# Nanobody side chains at the surface of an Acidobacteriota cupin

The target, a cupin from Acidobacteriota: MQNIEFIGTLELGGEISAVENKNARQLFNGVRRQIMEVTLSGEAVLPKHKAAEPITVLCLAGKGVFLAGEELQEEQILETGTLITLEANVPHEVIAKPGLRILVTKFKQDQS

The starting nanobody, numbered sequentially along its chain: EVQLVESGGGLVQAGGSLRLSCVASGIDLENYLMAWYRQPPGNERDWVATIVKDKTSYADSVKGRFTVSRDNAKNTLYLQMNSLEPEDTATYYCWDFQEMIWGQGTLVTVSS

This is the structural model for those sequences.
Amino acid sequence: MQNIEFIGTLELGGEISAVENKNARQLFNGVRRQIMEVTLSGEAVLPKHKAAEPITVLCLAGKGVFLAGEELQEEQILETGTLITLEANVPHEVIAKPGLRILVTKFKQDQS
Amino acid sequence: EVQLVESGGGLVQAGGSLRLSCVASGIDLENYLMAWYRQPPGNERDWVATIVKDKTSYADSVKGRFTVSRDNAKNTLYLQMNSLEPEDTATYYCWDFQEMIWGQGTLVTVSS
Repeated sequence: MQNIEFIGTLELGGEISAVENKNARQLFNGVRRQIMEVTLSGEAVLPKHKAAEPITVLCLAGKGVFLAGEELQEEQILETGTLITLEANVPHEVIAKPGLRILVTKFKQDQS
Repeated sequence: EVQLVESGGGLVQAGGSLRLSCVASGIDLENYLMAWYRQPPGNERDWVATIVKDKTSYADSVKGRFTVSRDNAKNTLYLQMNSLEPEDTATYYCWDFQEMIWGQGTLVTVSS
């Protein structure tokens, strides 16, 4: 009986392109969680926005800043290994300095 | 429930134009961080354009040729594609950063 879905072995560290890009790659999408790999390069910014469900963010490579709150008053530096969590509907902005690759896991409500 | 439906794809000769539409239901697009991505045959999805409120950004490969826009009254995201090249051949997807969902895609084929 197969209960494990192998997604892949994710690369930690490494160089990120200097060309501006906002790559989003879906690694998994299931009933209770979705996993995305987001690469921001060339000093790219994901401007202030909200996620509809709670998320975690793990920095896989590079360096950046995660800003959160209604006035973006909370700041967390992202570097390889940094792990944060964020409640649903909290405004946030992500800034690559100059390149950042993150793993974003979204936690879905139970569908019954 | 949230859904995104892309349309407007088709076969077009090089140098031609197409306008893609992404109709959203279950959300109000006005303040959402939205994007267009494309997946060329046999390749991964590439970022094309991002829009939030009145701020837009584009991948270098499409700057000056593609324009992203939004009609809030119709809850619809648009991608105007001009001066199309064979390299623009791909399935085009709209993406919602808040709900982290894709549409089903619309195929654009540019013939030489």

All structures and effects here are computed, not measured, and come from evaluating the interface in predicted complexes.

## The CDR3 loop

Trial 1. What happens when the binder's glutamine 98 changes to glutamate and its glutamate 99 to asparagine?

Prediction: The effect is strongly negative. In the parent, the best design so far, Gln98 rests against target Lys50 and forms a backbone-to-backbone hydrogen bond with Ala52, while Glu99 bonds through its backbone to target Lys106. The variant has no reliable docking, and neither change can be singled out.

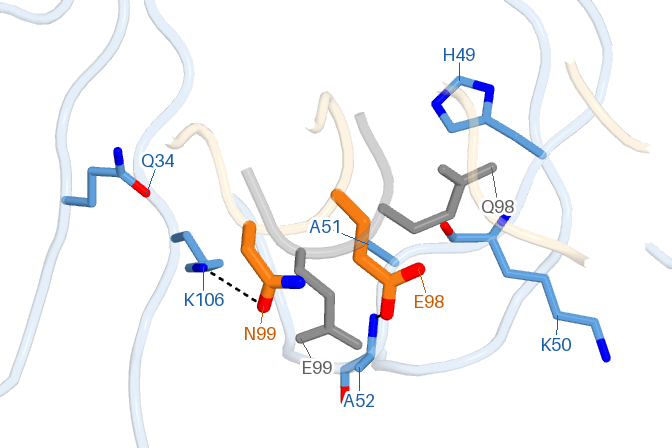
Glutamine 98 to glutamate and glutamate 99 to asparagine near target Lys50, Ala52 and Lys106, with old side chains gray, new ones orange and target residues blue. Throughout, dashed lines are the polar contacts of just the one model drawn; the text counts only contacts that most of the models share.

Trial 2. How does glutamate 99 to aspartate fare?

Prediction: The change is neutral. Asp99 keeps the negative charge and the backbone hydrogen bond to target Lys106, a bond that plausibly depends little on side-chain length. The parent keeps Glu99.

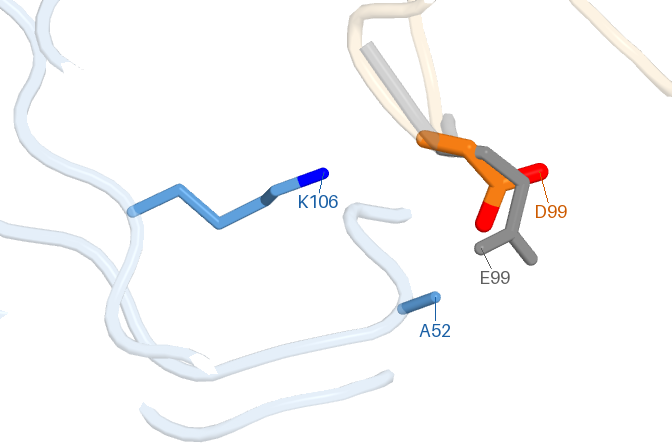
Glutamate 99 to aspartate, with target Ala52 and Lys106.

## CDR2 and the surrounding face

Trial 3. What follows from serine 57 to tryptophan?

Prediction: The modelled interaction gets much weaker. The binder's small Ser57 hydrogen-bonds to target Lys22, whereas the tryptophan variant cannot be placed with confidence. The large ring may be a poor substitute for a compact hydroxyl group.

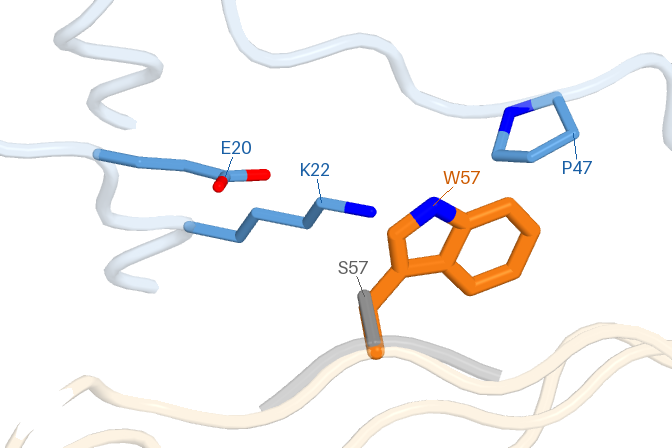
Serine 57 to tryptophan, overlaid on the parent's pose, near target Glu20, Lys22 and Pro47.

Trial 4. What if serine 57 to tryptophan comes with tryptophan 95 to tyrosine?

Prediction: The pair is deleterious. It alters both the binder's bond to target Lys22 and the ring that lies against target Met36. The docking is again uncertain, so little can be concluded about tyrosine itself.

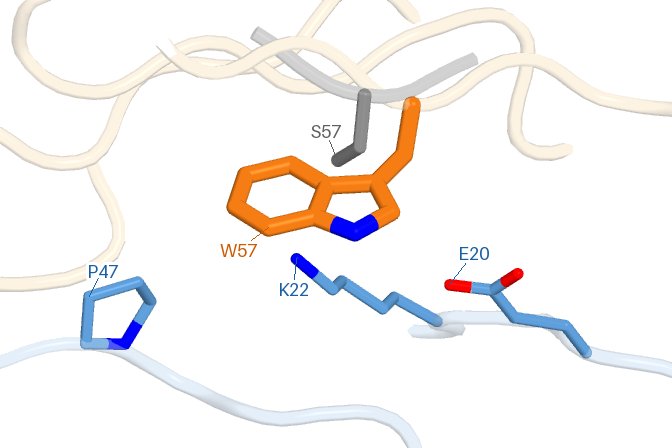
Serine 57 to tryptophan in trial 4, with target Glu20, Lys22 and Pro47.

Trial 5. How do leucine 33 to phenylalanine and serine 57 to glutamine perform together?

Prediction: The calculation strongly disfavors them. In the parent, Leu33 of CDR1 nestles against target Leu46, Pro47 and His49, and Ser57 bonds to target Lys22. Both replacements are larger and might crowd the site, but no dependable complex emerges to show this.

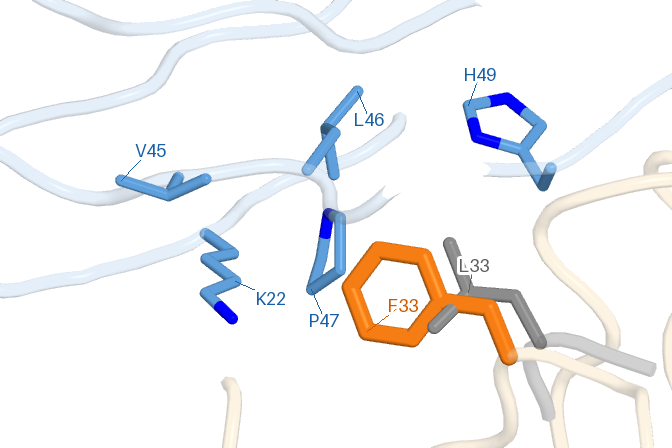
Leucine 33 to phenylalanine, beside target Lys22, Leu46, Pro47 and His49.

## CDR3 between the target's loop and strands

Trial 6. What does glutamine 98 to serine do?

Prediction: The modelled interaction gets much stronger. Gln98 leaned on target Lys50 and bonded to the Ala52 backbone; Ser98 instead hydrogen-bonds to the backbone of Lys50. Binder Met100 gains packing against target Gln34 and Met36, and target Ala24 trades its contact with binder Tyr37 for one with Trp95. A short polar side chain may let CDR3 settle more snugly. This variant becomes the parent.

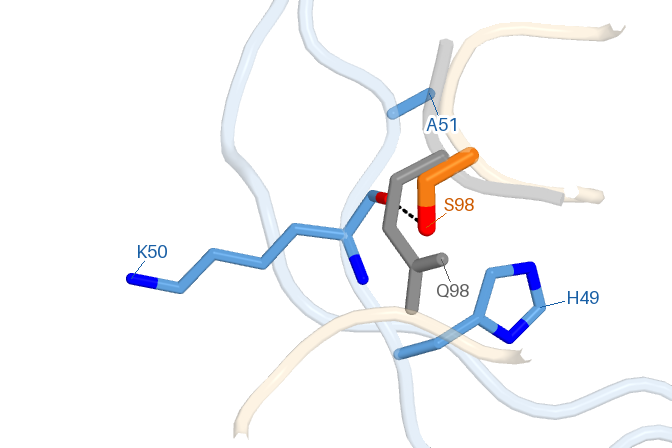
Glutamine 98 to serine, beside target His49, Lys50 and Ala51.

Trial 7. How does phenylalanine 97 to tryptophan fare?

Prediction: The effect is positive. The parent's Phe97 touches target Ala24 and Leu46. Trp97 keeps both and also reaches Val38, while binder Tyr37 regains target Ala24. The broader ring probably covers this nonpolar patch more fully, and Trp97 is carried forward.

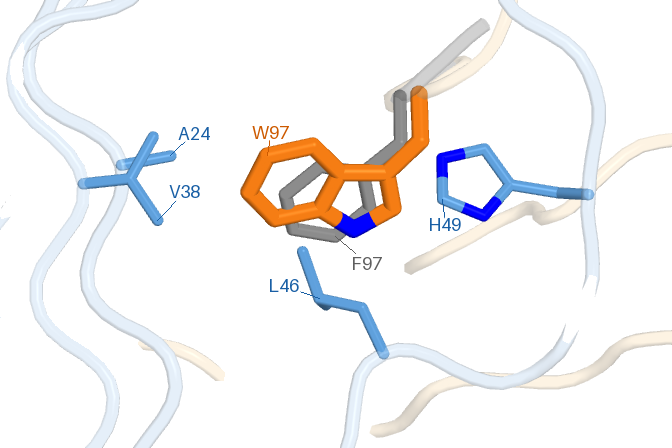
Phenylalanine 97 to tryptophan, among target Ala24, Val38, Leu46 and His49.

## Contacts across the binding loops

Trial 8. What is the result of serine 57 to lysine?

Prediction: The change is strongly deleterious. Lys57 forms a salt bridge with target Glu20 but gives up the hydrogen bond to Lys22, and binder Tyr37 loses target Ala24. An exposed salt bridge competes with water, and this one apparently does not repay the losses.

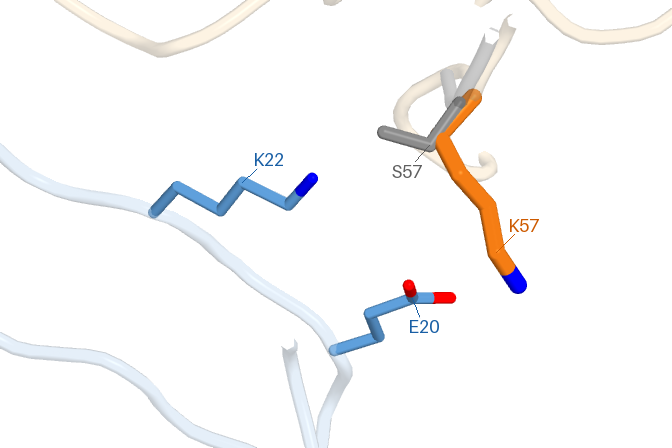
Serine 57 to lysine, with target Glu20 and Lys22.

Trial 9. What about tyrosine 58 to valine with glutamate 99 to threonine?

Prediction: The effect is large and negative. The parent's Tyr58 only grazes target Glu20, and its Glu99 bonds to target Lys106 through the backbone. Those contacts do not explain why the variant lacks a trustworthy docking.

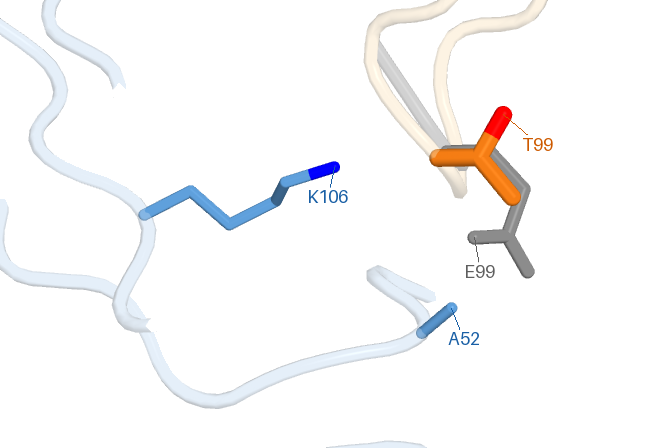
Glutamate 99 to threonine, overlaid on the parent's pose, near target Ala52 and Lys106.

Trial 10. How does the calculation treat valine 52 to phenylalanine with serine 98 to isoleucine?

Prediction: The pair is heavily disfavored. In the parent, Val52 of CDR2 sits against target Pro47 and Ser98 bonds to the target's Lys50 backbone. Both changes add bulk, and isoleucine has no hydroxyl. Either could matter, and the variant's placement is unresolved.

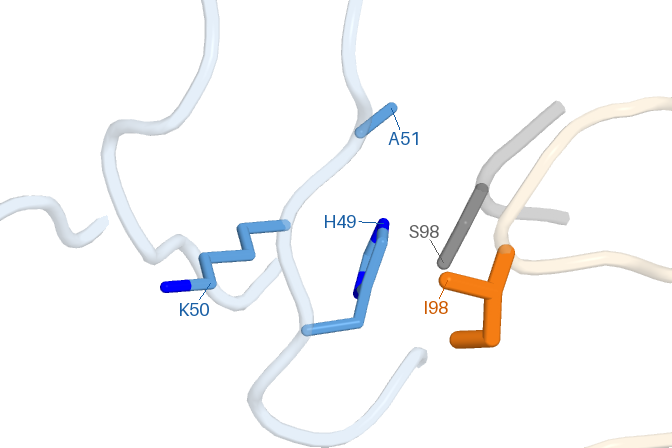
Serine 98 to isoleucine, beside target His49, Lys50 and Ala51.

Trial 11. What happens with tryptophan 95 to valine and tryptophan 97 to methionine?

Prediction: The modelled interaction weakens sharply. Val95 loses target Met36, while Met97 loses Val38 and only brushes Ala24 and Leu46. Binder Leu33 also slips off target Pro47. New polar contacts appear, including a salt bridge from binder Glu99 to target Lys106, but they seem unable to replace the lost nonpolar packing.

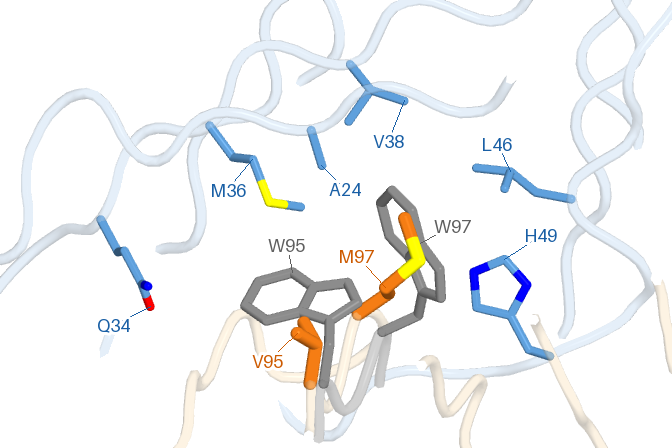
Tryptophan 95 to valine and tryptophan 97 to methionine, with target Ala24, Met36, Val38 and Leu46.

## Around the target's Glu20 and Lys22

Trial 12. What comes of leucine 33 to threonine with serine 57 to arginine?

Prediction: The combination is neutral, and the parent stays. Thr33 leaves target Leu46, Pro47 and His49 for Lys22. Arg57 gives up Lys22 to lie against target Glu20 and bond to its backbone. In the binder's framework, Tyr37 shifts its hydrogen bonding from target Lys22 to Asn23 and Ala24, and Trp47 loses target Glu20 and Lys22. Gains and losses appear to balance.

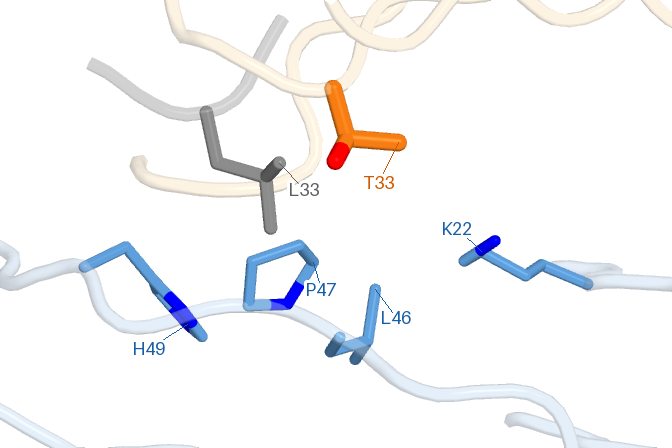
Leucine 33 to threonine, with target Lys22, Leu46, Pro47 and His49.

Trial 13. What does serine 57 to arginine do alone?

Prediction: The modelled interaction gets weaker. Arg57 trades the Lys22 hydrogen bond for packing and a salt bridge with target Glu20. Binder Thr50 picks up a bond to target Lys22, but Tyr37 loses target Ala24. Comparison with trial 12 suggests that Thr33 offsets the cost of arginine, perhaps by allowing a different fit.

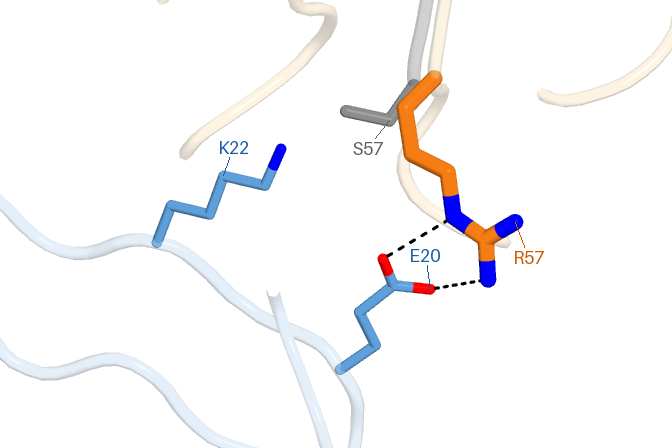
Serine 57 to arginine, with target Glu20 and Lys22.

## Positions 95 and 98 in CDR3

Trial 14. How do tryptophan 95 to glycine and serine 98 to aspartate fare?

Prediction: Together they are highly deleterious. Glycine removes the ring that meets target Met36, and aspartate puts a charge where serine bonds to the target's Lys50 backbone. With no credible docking, their separate effects remain unknown.

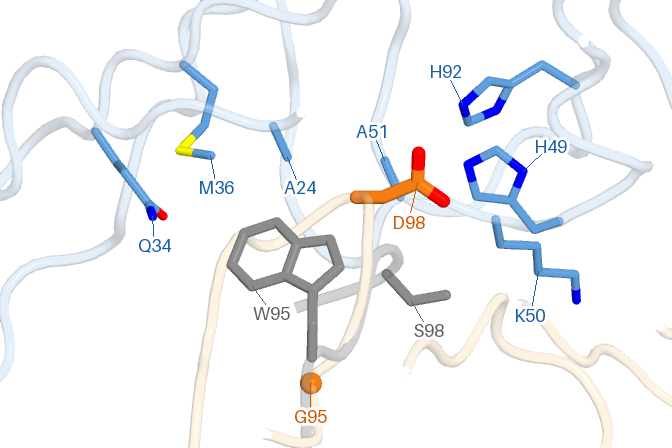
Tryptophan 95 to glycine and serine 98 to aspartate, overlaid on the parent's pose, with target Ala24, Met36 and Lys50.

Trial 15. What is the effect of tryptophan 95 to phenylalanine?

Prediction: The calculation finds little difference. Phe95 keeps target Met36 and adds Ala24, which binder Tyr37 loses, while binder Glu99 gains a bond to the target's Ala52 backbone. A smaller aromatic ring seems sufficient here, though the parent retains Trp95.

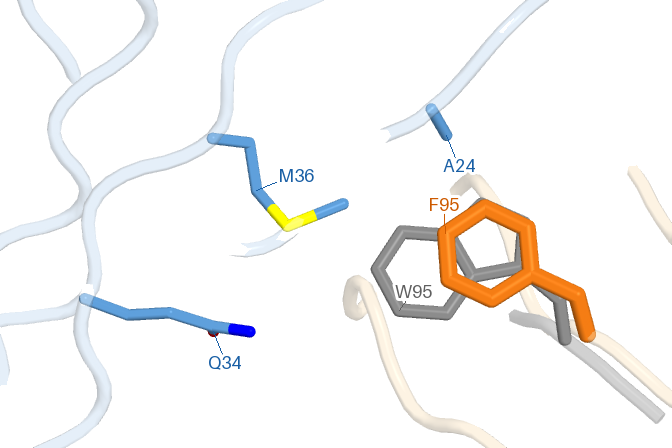
Tryptophan 95 to phenylalanine, near target Ala24, Gln34 and Met36.

Trial 16. How about serine 98 to tryptophan?

Prediction: The effect is strongly negative. The parent's Ser98 bonds to the target's Lys50 backbone, but the tryptophan variant finds no convincing position on the target. Together with the gain from shortening glutamine, this suggests limited room beside that loop.

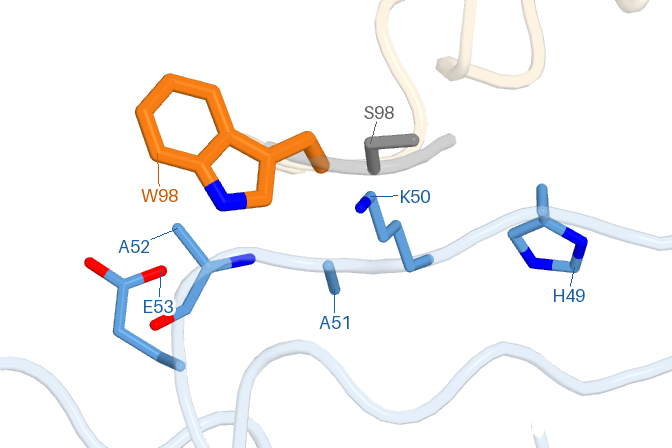
Serine 98 to tryptophan, alongside target His49 through Glu53.

## The edges of CDR1 and CDR2

Trial 17. What follows from asparagine 31 to aspartate with tyrosine 32 to histidine?

Prediction: The pair is beneficial and joins the parent. Neither CDR1 position holds a lasting contact with the target before or after, so contacts do not explain the gain. An effect on loop shape or overall charge is possible, and neither change can be credited alone.

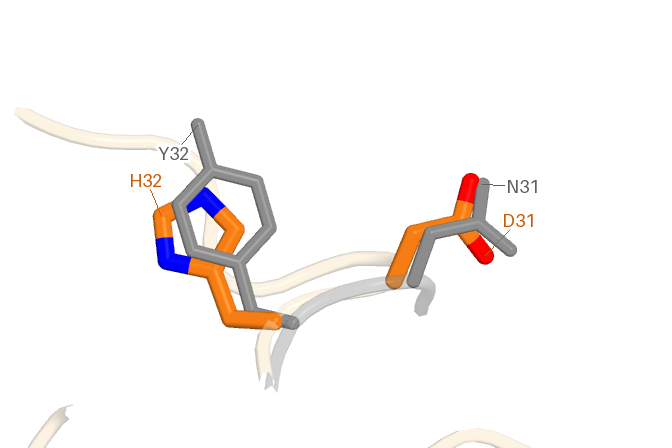
Asparagine 31 to aspartate and tyrosine 32 to histidine, with no target residue close enough to draw.

Trial 18. What do serine 57 to proline and tyrosine 58 to valine do together?

Prediction: The modelled interaction becomes far weaker. Pro57 only skims target Lys22 where serine made a hydrogen bond, and Val58 loses tyrosine's faint contact with target Glu20. Binder Trp95 and Trp102 gain target Ala24, apparently without compensating. Proline may also strain CDR2, but the two changes are not separated.

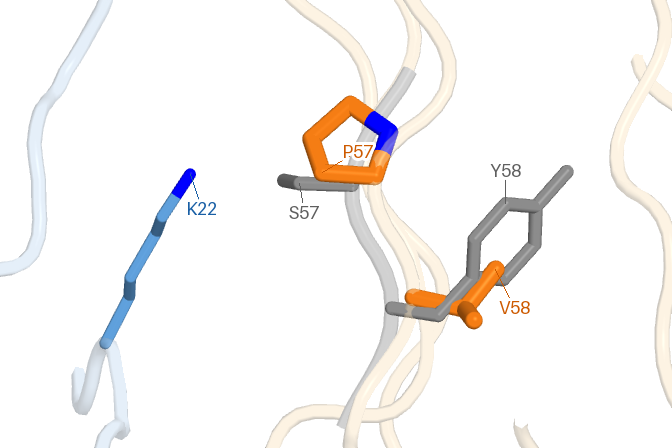
Serine 57 to proline and tyrosine 58 to valine, with target Lys22.

## What this target wants from a binder

The best design comes from trial 17 and carries Asp31, His32, Trp97 and Ser98. Its interface is confidently modelled, and its predicted interaction is much stronger than the starting nanobody's.

Its sequence is: EVQLVESGGGLVQAGGSLRLSCVASGIDLEDHLMAWYRQPPGNERDWVATIVKDKTSYADSVKGRFTVSRDNAKNTLYLQMNSLEPEDTATYYCWDWSEMIWGQGTLVTVSS

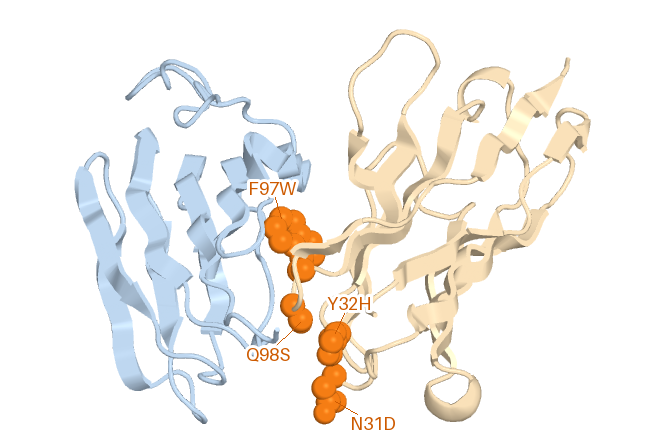
The final complex, with the target pale blue, the binder pale orange and side chains that differ from the start as orange spheres.

The predictions favor broad nonpolar coverage of the target's strands and neighboring loop. Tryptophan at binder position 97 spans target Ala24, Val38 and Leu46, and either tryptophan or phenylalanine at 95 covers Met36. Binder Met100 lies against target Gln34, Met36, Val104 and Lys106, while binder Leu33 and Val52 meet the loop around Pro47. Framework Tyr37 and Trp47 hold the stretch around target Lys22, although they and Met100 were never varied.

At the polar sites, the predictions favor serine at binder position 98 for the target's Lys50 backbone and serine at 57 for target Lys22. Position 99 bonds to target Lys106 through its backbone and accepts glutamate or aspartate. Asp31 and His32 are favored as a pair, for reasons the contacts do not reveal.

The calculations argue against bulk at 57 or 98, against removing the rings at 95 and 97 together, and against trading the serine's bond to target Lys22 for a salt bridge to Glu20. Only a second change, threonine at 33, brings arginine at 57 back to neutral.